# Mutating a minibinder against a sensor histidine kinase

The target was a sensor histidine kinase from a Calditrichota bacterium, possibly just one domain of it: MQERTVDLRNLVKQIVEQKQLNANLSLEFDCTLQTTDHIPLVKVINYIMNYLSPLSSNKMEISLNAAEDSYLLSFIVATDKTELEPINEQVKTVLADYHGTLSVIHEQGKYVQIQVKFE

The starting design was a 66-residue minibinder: QEKEIKGLEQLYVRKKGKRYQIPIIPLEIGDKISILVQLVTPDGKFISFDNSDNPLEEALEFIEKL

Structure prediction before any mutation:
């Protein structure tokens, strides 16, 4: 089974376009992963977008930033909602296969941010 | 530099050979608009500056003290 290079910038752009998601993007180049199967990662990204988009009627703010030893993929929506549904735990299990960890930041009355850090 | 069809704004600052990234994020709820400024550190963390009239200035001051 052959490993393939997955370009995170291109992957996120593709999903945003396919969903016609109302988003502002800042996606750094050269953020790549090696994997034999990228489809589960597409499903996780789609899940995150579907989780966040009902929380706000405005643009989702999506960034991809390269740090020294990691890539940070961040999704932010402005929302005044006070309670969030729990994230499906299987998402965290899937992300671990890509060396990814998920964090949810909820600043009540301001925004929800989901970040995925790939190490 | 970002080429933007639909751009989220970021500033980039270098200090002592380290690159810092500063996303500037509009937050709109109804008719109210505010600005979230975050700092992406070289070690892969987000620091948020949304508690003052000058969140970008706070982020830049944070970098200057490093």
């Amino acid at each position: 089974m052959q490993e393939r290079t997955v370009d995170l910038r291109n992957l996120v752009k593709q999903i945003v376009e396919q969903k016609q998601l109302n988003a502002n993007l800042s996606l750094e180049f050269d953020c790549t992963l090696q994997t034999t199967d990228h489809i589960p990662l597409v499903k996780v990204i789609n899940y995150i977008m579907n989780y966040l988009s009902p929380l706000s009627s405005n643009k989702m703010e999506i960034s991809l930033n390269a740090a020294e030893d990691s890539y940070l993929l961040s999704f932010i929506v402005a929302t005044d909602k006070t309670e969030l549904e729990p994230i499906n735990e299987q998402v965290k299990t899937v992300l671990a296969d890509y060396h990814g960890t998920l964090s949810v930041i909820h600043e009540q009355g301001k925004y929800v941010q989901i970040q995925v850090k790939f190490e | 530099q970002e080429k933007e069809i639909k751009g989220l704004e970021q500033l980039y600052v270098r200090k002592k050979g380290k690159r810092y990234q500063i996303p500037i994020i509009p937050l709109e709820i109804g008719d109210k608009i505010s600005i979230l400024v975050q700092l992406v550190t070289p070690d892969g963390k987000f620091i948020s500056f949304d508690n003052s009239d000058n969140p970008l200035e706070e982020a830049l001051e944070f970098i200057e003290k490093l």

The site lay across the target's β-strands and neighboring loops. It mixed polar side chains, such as Ser26, Asn65 and Gln113, with nonpolar or aromatic ones, such as Leu72, Ile76, Ala78 and Tyr111. All structures and outcomes here were computed, not measured in an assay.

Each candidate was built from, and compared with, the best design so far, called the reference.

## G7N

For the G7N candidate, predicted affinity held steady. Gly7, in a binder loop, only grazed the target's Asn24 and Leu25, and asparagine merely brushed Leu25. The added amide found no steady partner, and the reference kept glycine.

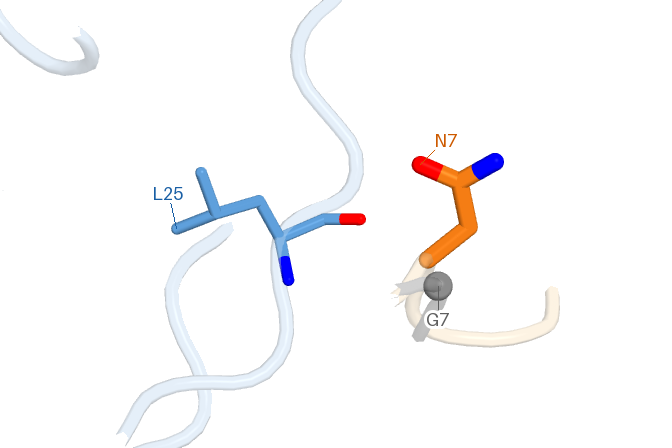
G7N near the target's Leu25, with the old side chain in gray, the new one in orange and target residues in blue. In every panel, a dashed line is a polar contact in that particular model; the text follows the consensus of the predictions, so the two can differ.

## E28S

With E28S, modelled binding was about the same, and the mutation was set aside. Glu28, on the binder's second strand, lay against the target's Asn58 and hydrogen-bonded to it through the backbone. Serine lost the packing but kept the bond, which needs no particular side chain.

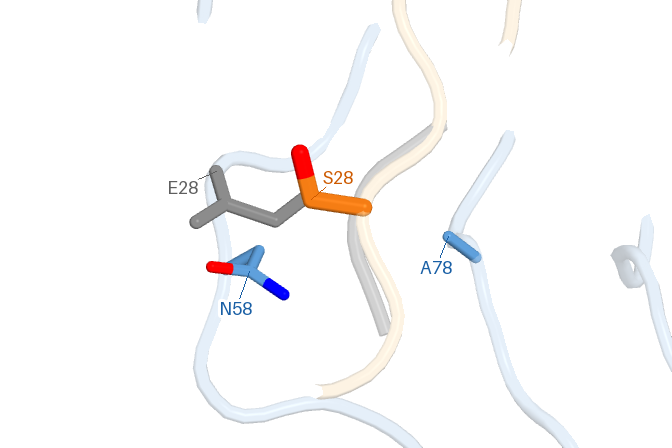
E28S with the target's Asn58 and Ala78.

## Q38T

When Q38T was applied, predicted binding weakened sharply. Gln38, on the binder's third strand, had hydrogen-bonded to the target's Gln113; with threonine, no reliable bound arrangement emerged. Threonine is polar too, but probably too short to stand in for glutamine's amide. Gln38 stayed.

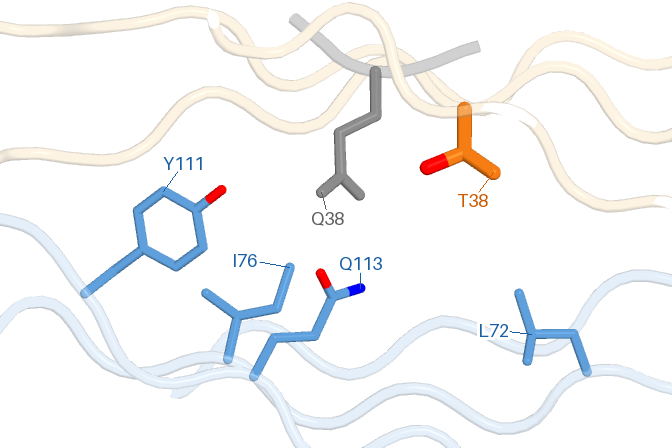
Q38T with the target's Leu72, Ile76, Tyr111 and Gln113.

## F46M

Relative to the reference, F46M was predicted to favor complex formation. Phe46, on the binder's fourth strand, rested on the target's Leu72 and Gln115, whereas methionine kept only Gln115. A flexible chain may have fitted more comfortably than a rigid ring, though the contacts alone did not explain the gain. This candidate became the reference.

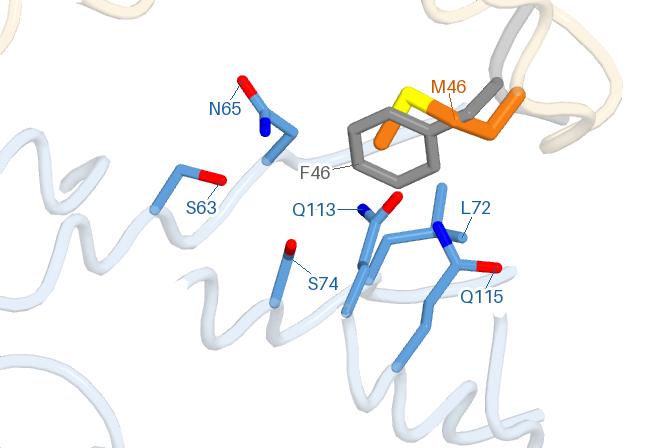
F46M among target residues including Leu72 and Gln115.

## E4R, L8M and V40L

The candidate carrying E4R, L8M and V40L was expected to associate more readily, and all three mutations were carried forward. Binder position 4, in a loop, made no lasting target contact with either residue. Nearby, Leu8 had packed against the target's Asn24, Leu25, Ser26 and Glu61, while methionine shifted to Ser26, Glu61 and Ser63.

On the third strand, Leu40 kept valine's contact with the target's Asn65 and also reached Leu72, a natural partner for a longer nonpolar side chain. That may have helped, but no mutation could be credited alone.

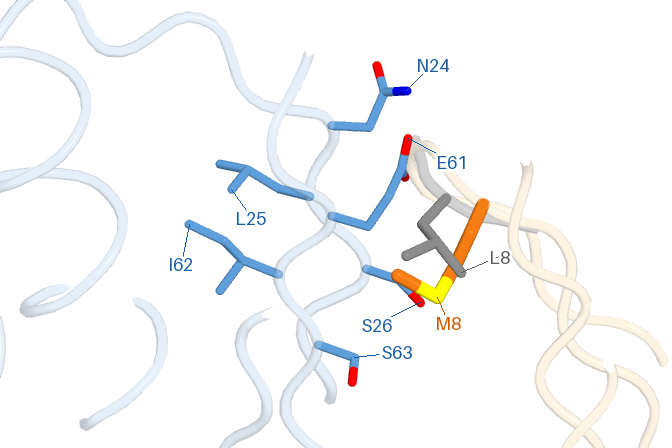
L8M with target residues including Ser26, Glu61 and Ser63.

## Q10D

The modelled interface with Q10D was far worse, so the mutation was dropped. Gln10, on the binder's first strand, hydrogen-bonded to the target's Ser26 and Asn65. Aspartate left the binder without a convincing placement. It is shorter, negatively charged and normally unable to donate a side-chain hydrogen bond, any of which could have mattered.

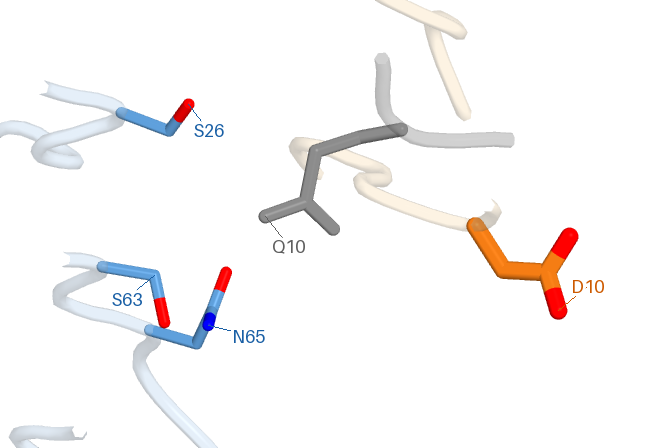
Q10D with the target's Ser26, Ser63 and Asn65.

## D43K

For D43K, computed affinity hardly moved. Asp43, in a binder loop, skimmed the target's Ala67 and Lys117. Lysine also came near Glu68 and Ser70 but formed no salt bridge, and the binder's Leu40 lost its contact with Leu72. Reversing this peripheral charge brought no net benefit, and Asp43 remained.

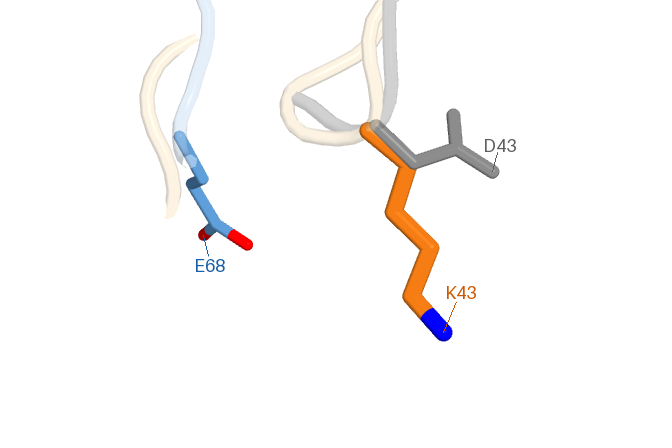
D43K beside the target's Glu68.

## Q21S

With Q21S, predicted binding held. Gln21, on the binder's second strand, packed against the target's Asn65 and hydrogen-bonded to the backbone of Ala66. The shorter serine only grazed Asn65, so those interactions appeared dispensable. The reference was unchanged.

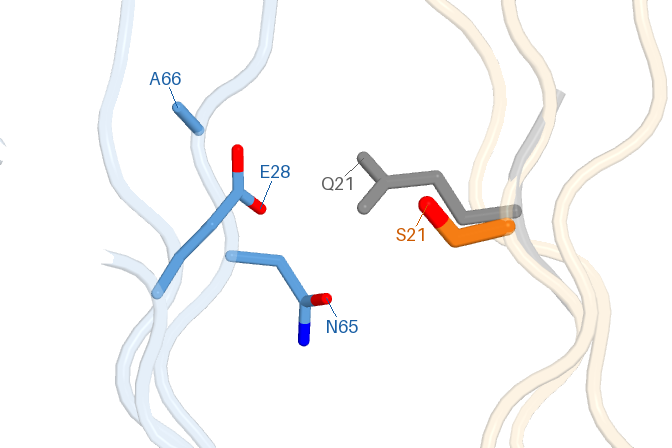
Q21S with the target's Glu28, Asn65 and Ala66.

## R4F, Q10R, E28V and D43E

When R4F, Q10R, E28V and D43E were applied together, modelled binding weakened greatly, and none was kept. Locally, much looked reasonable: the binder's Phe4 gained packing on the target's Ser26 and Leu27, Arg10 preserved the hydrogen bonds to Ser26 and Asn65, and Val28 retained the contacts with Asn58.

The binder's Glu43, however, sat near the target's like-charged Glu68, and the salt bridge from the binder's Lys18 to Glu68 disappeared. The binder's Ile25 and Leu40 also lost their packing on Ile76 and Leu72, respectively. Repulsion may have contributed, but the blame could not be assigned to one mutation.

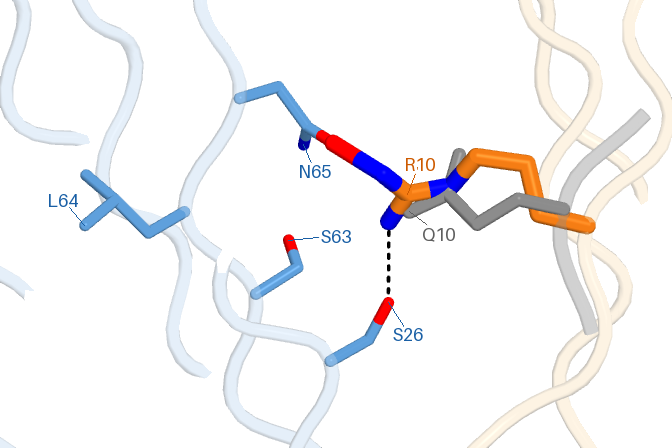
Q10R with the target's Ser26, Ser63, Leu64 and Asn65.

## D50I

D50I seemed to leave predicted complex formation unaffected and was not adopted. In the reference, the binder's loop residue Asp50 packed against the target's Glu107 and Tyr111, hydrogen-bonded to Tyr111 and made a backbone hydrogen bond to Lys110. It also put negative charge near Glu107. Isoleucine simply packed against these residues, perhaps trading the hydrogen bonds evenly for less repulsion and more nonpolar contact.

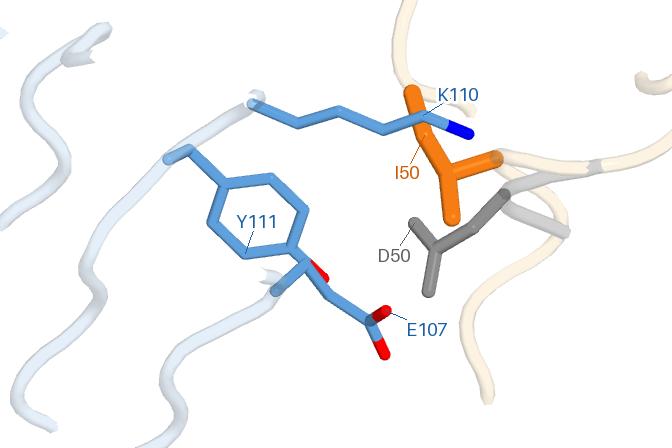
D50I with the target's Glu107, Lys110 and Tyr111.

## T41S

The T41S candidate was expected to associate about as readily as the reference. On the binder's third strand, threonine and serine alike made only glancing contact with the target's Ala67. Removing a methyl group changed little, and Thr41 stayed.

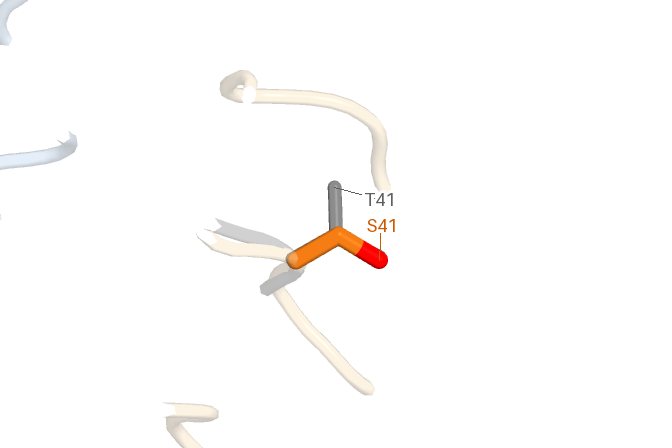
T41S, with no target residue close enough to be drawn.

## Q21S, I29V, F49Y and L66V

The modelled interface with Q21S, I29V, F49Y and L66V was better, making this the new reference. Ser21 again gave up glutamine's interactions and just brushed the target's Asn65. On the binder's second strand, Val29 kept isoleucine's packing on the target's Ala78, Thr79 and Asp80 but lost Lys110. The binder's Glu28 also stopped packing on Asn58.

Binder loop positions 49 and 66 had no steady target contact before or after. The contacts did not account for the improvement, and only Q21S had been tried alone, with little effect.

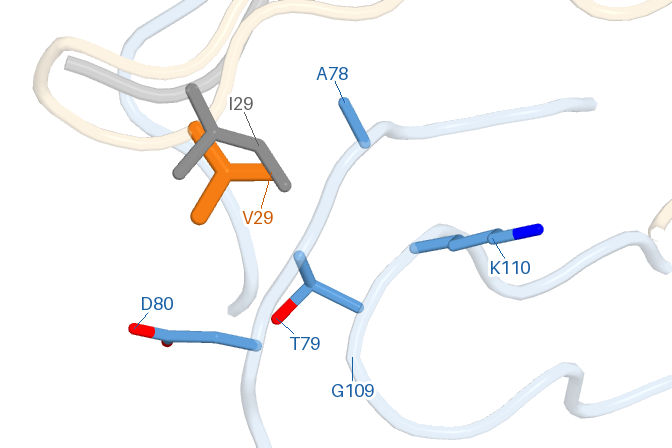
I29V with target residues including Ala78, Thr79, Asp80 and Lys110.

## G7S, I25M and Q38I

For the G7S, I25M and Q38I candidate, predicted affinity fell steeply, and the set was discarded. The binder adopted a different pose, in which Ser7 lost glycine's faint contacts. Met25, on the second strand, kept isoleucine's packing on the target's Glu61 and Ile76 and added Val77 and Ala78. Ile38 leaned on Tyr111 but could not hydrogen-bond to Gln113 through its side chain. That loss echoed Q38T, although the other mutations may have shared responsibility.

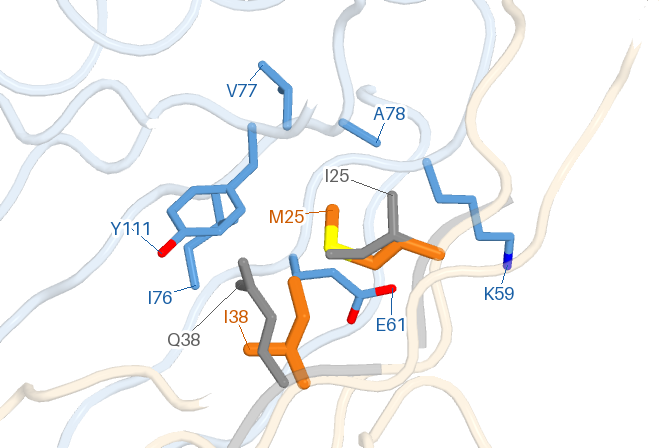
I25M and Q38I, with the old binder laid onto the new pose, near target residues including Glu61, Ile76, Ala78 and Tyr111.

## Q38H

With Q38H alone, computed binding was much worse. Histidine lost the hydrogen bond to the target's Gln113 and only grazed Ile76, Tyr111 and Gln113, while the binder's Ile25 came away from Ile76. Histidine can form hydrogen bonds, but its ring apparently could not reproduce glutamine's geometry. Gln38 was retained.

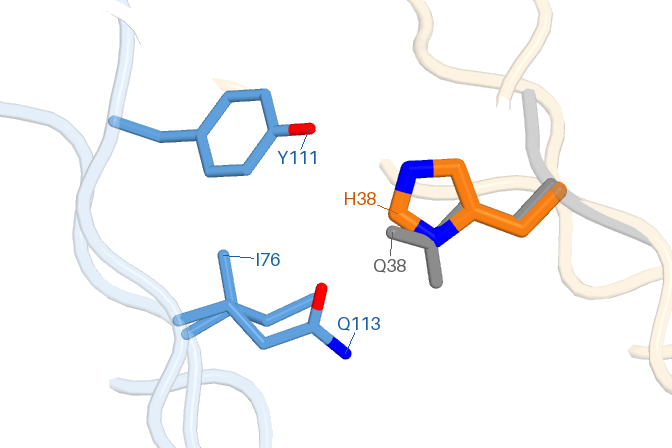
Q38H with the target's Ile76, Tyr111 and Gln113.

## L27A, K32H and Q38E

When L27A, K32H and Q38E were applied, predicted binding weakened drastically, with no dependable pose, and the reference stood. Leu27, on the binder's second strand, had packed against the target's Ala78 and Tyr111, a space alanine would struggle to fill. Lys32, on the third strand, had no steady target contact. Glutamate at position 38 matched glutamine's shape but replaced its hydrogen-bond donor with a charge. L27A and Q38E were both plausible causes.

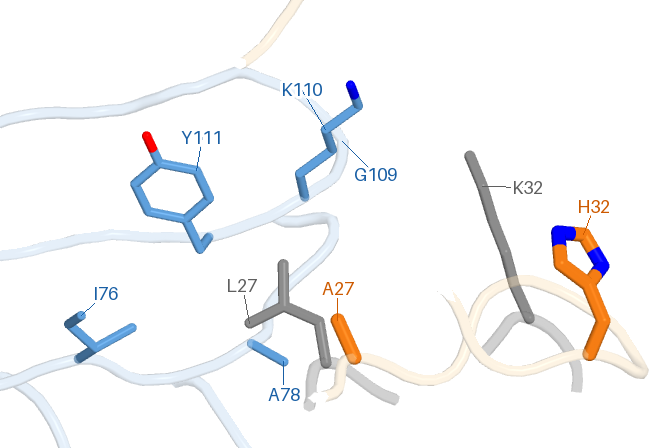
L27A and K32H, laid onto the reference pose, with target residues including Ile76, Ala78 and Tyr111.

## L27K, K32R and L40V

Relative to the reference, L27K, K32R and L40V were predicted to disfavor complex formation strongly, and were rejected. No trustworthy pose emerged. Lysine brought charge to the binder position that had packed on the target's Ala78 and Tyr111. K32R was conservative, at a position without steady contact, and L40V restored the starting valine, which had touched Asn65 but not Leu72. Losing Leu27 was the likeliest explanation, though it was never tested alone.

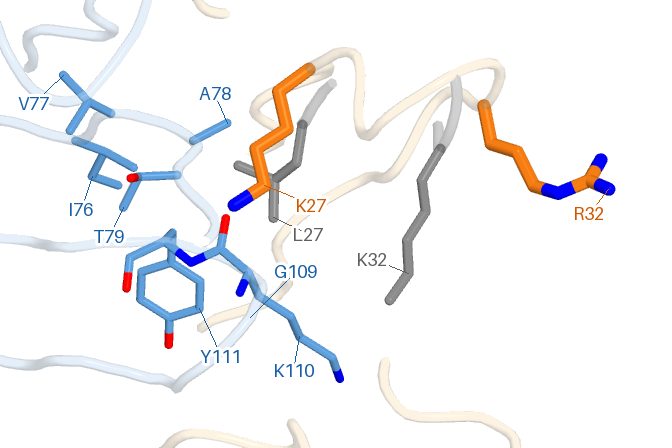
L27K and K32R, laid onto the reference pose, with target residues including Ile76, Ala78 and Tyr111.

## I25F

The I25F candidate was expected to associate far less readily and was not kept. Phenylalanine packed against the target's Glu61 and Ile76, just as isoleucine had. However, the binder's Met8 lost its backbone hydrogen bond to Glu61 and its packing on Ser63. The bulkier ring may have preserved its own contacts at that loop's expense.

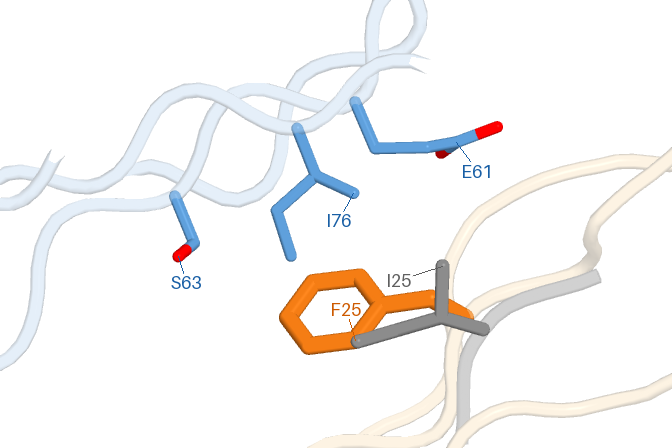
I25F with the target's Glu61, Ser63 and Ile76.

## The final design

The best design carried E4R, L8M, Q21S, I29V, V40L, F46M, F49Y and L66V: QEKRIKGMEQLYVRKKGKRYSIPIIPLEVGDKISILVQLLTPDGKMISYDNSDNPLEEALEFIEKV

It was predicted to bind far better than the starting design, with a confidently modelled interface.

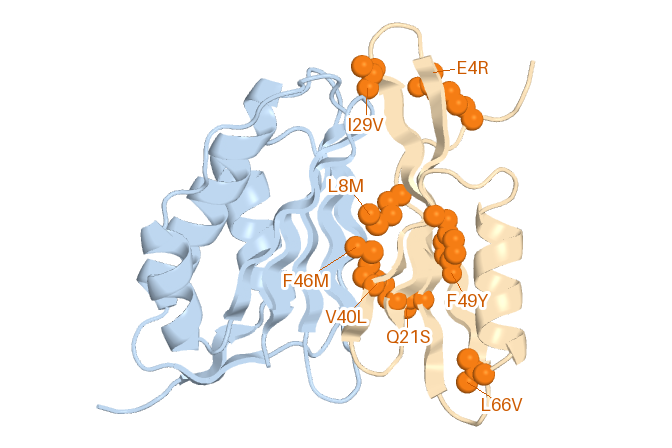
The final complex, with the target in pale blue, the binder in pale orange and side chains that differ from the start as orange spheres.

## What this target wants from a binder

The predictions favored glutamine at binder position 38, facing the target's Gln113, and a long hydrogen-bonding side chain such as glutamine at position 10, facing Ser26 and Asn65. They also favored aliphatic packing from Ile25 on Glu61 and Ile76 and, less certainly, from Leu27 on Ala78 and Tyr111.

Methionine was preferred to phenylalanine at binder position 46, while Met8, Val29 and Leu40 had support only in combinations. The final model also retained salt bridges from the binder's Lys18 and Arg19 to the target's Glu68 and Glu28, respectively. Binder positions 7, 21, 28, 41, 43 and 50 tolerated the single mutations tried.

The predictions argued against replacing Gln38, putting aspartate at position 10 or a bulky ring at 25, and probably against shrinking or charging Leu27.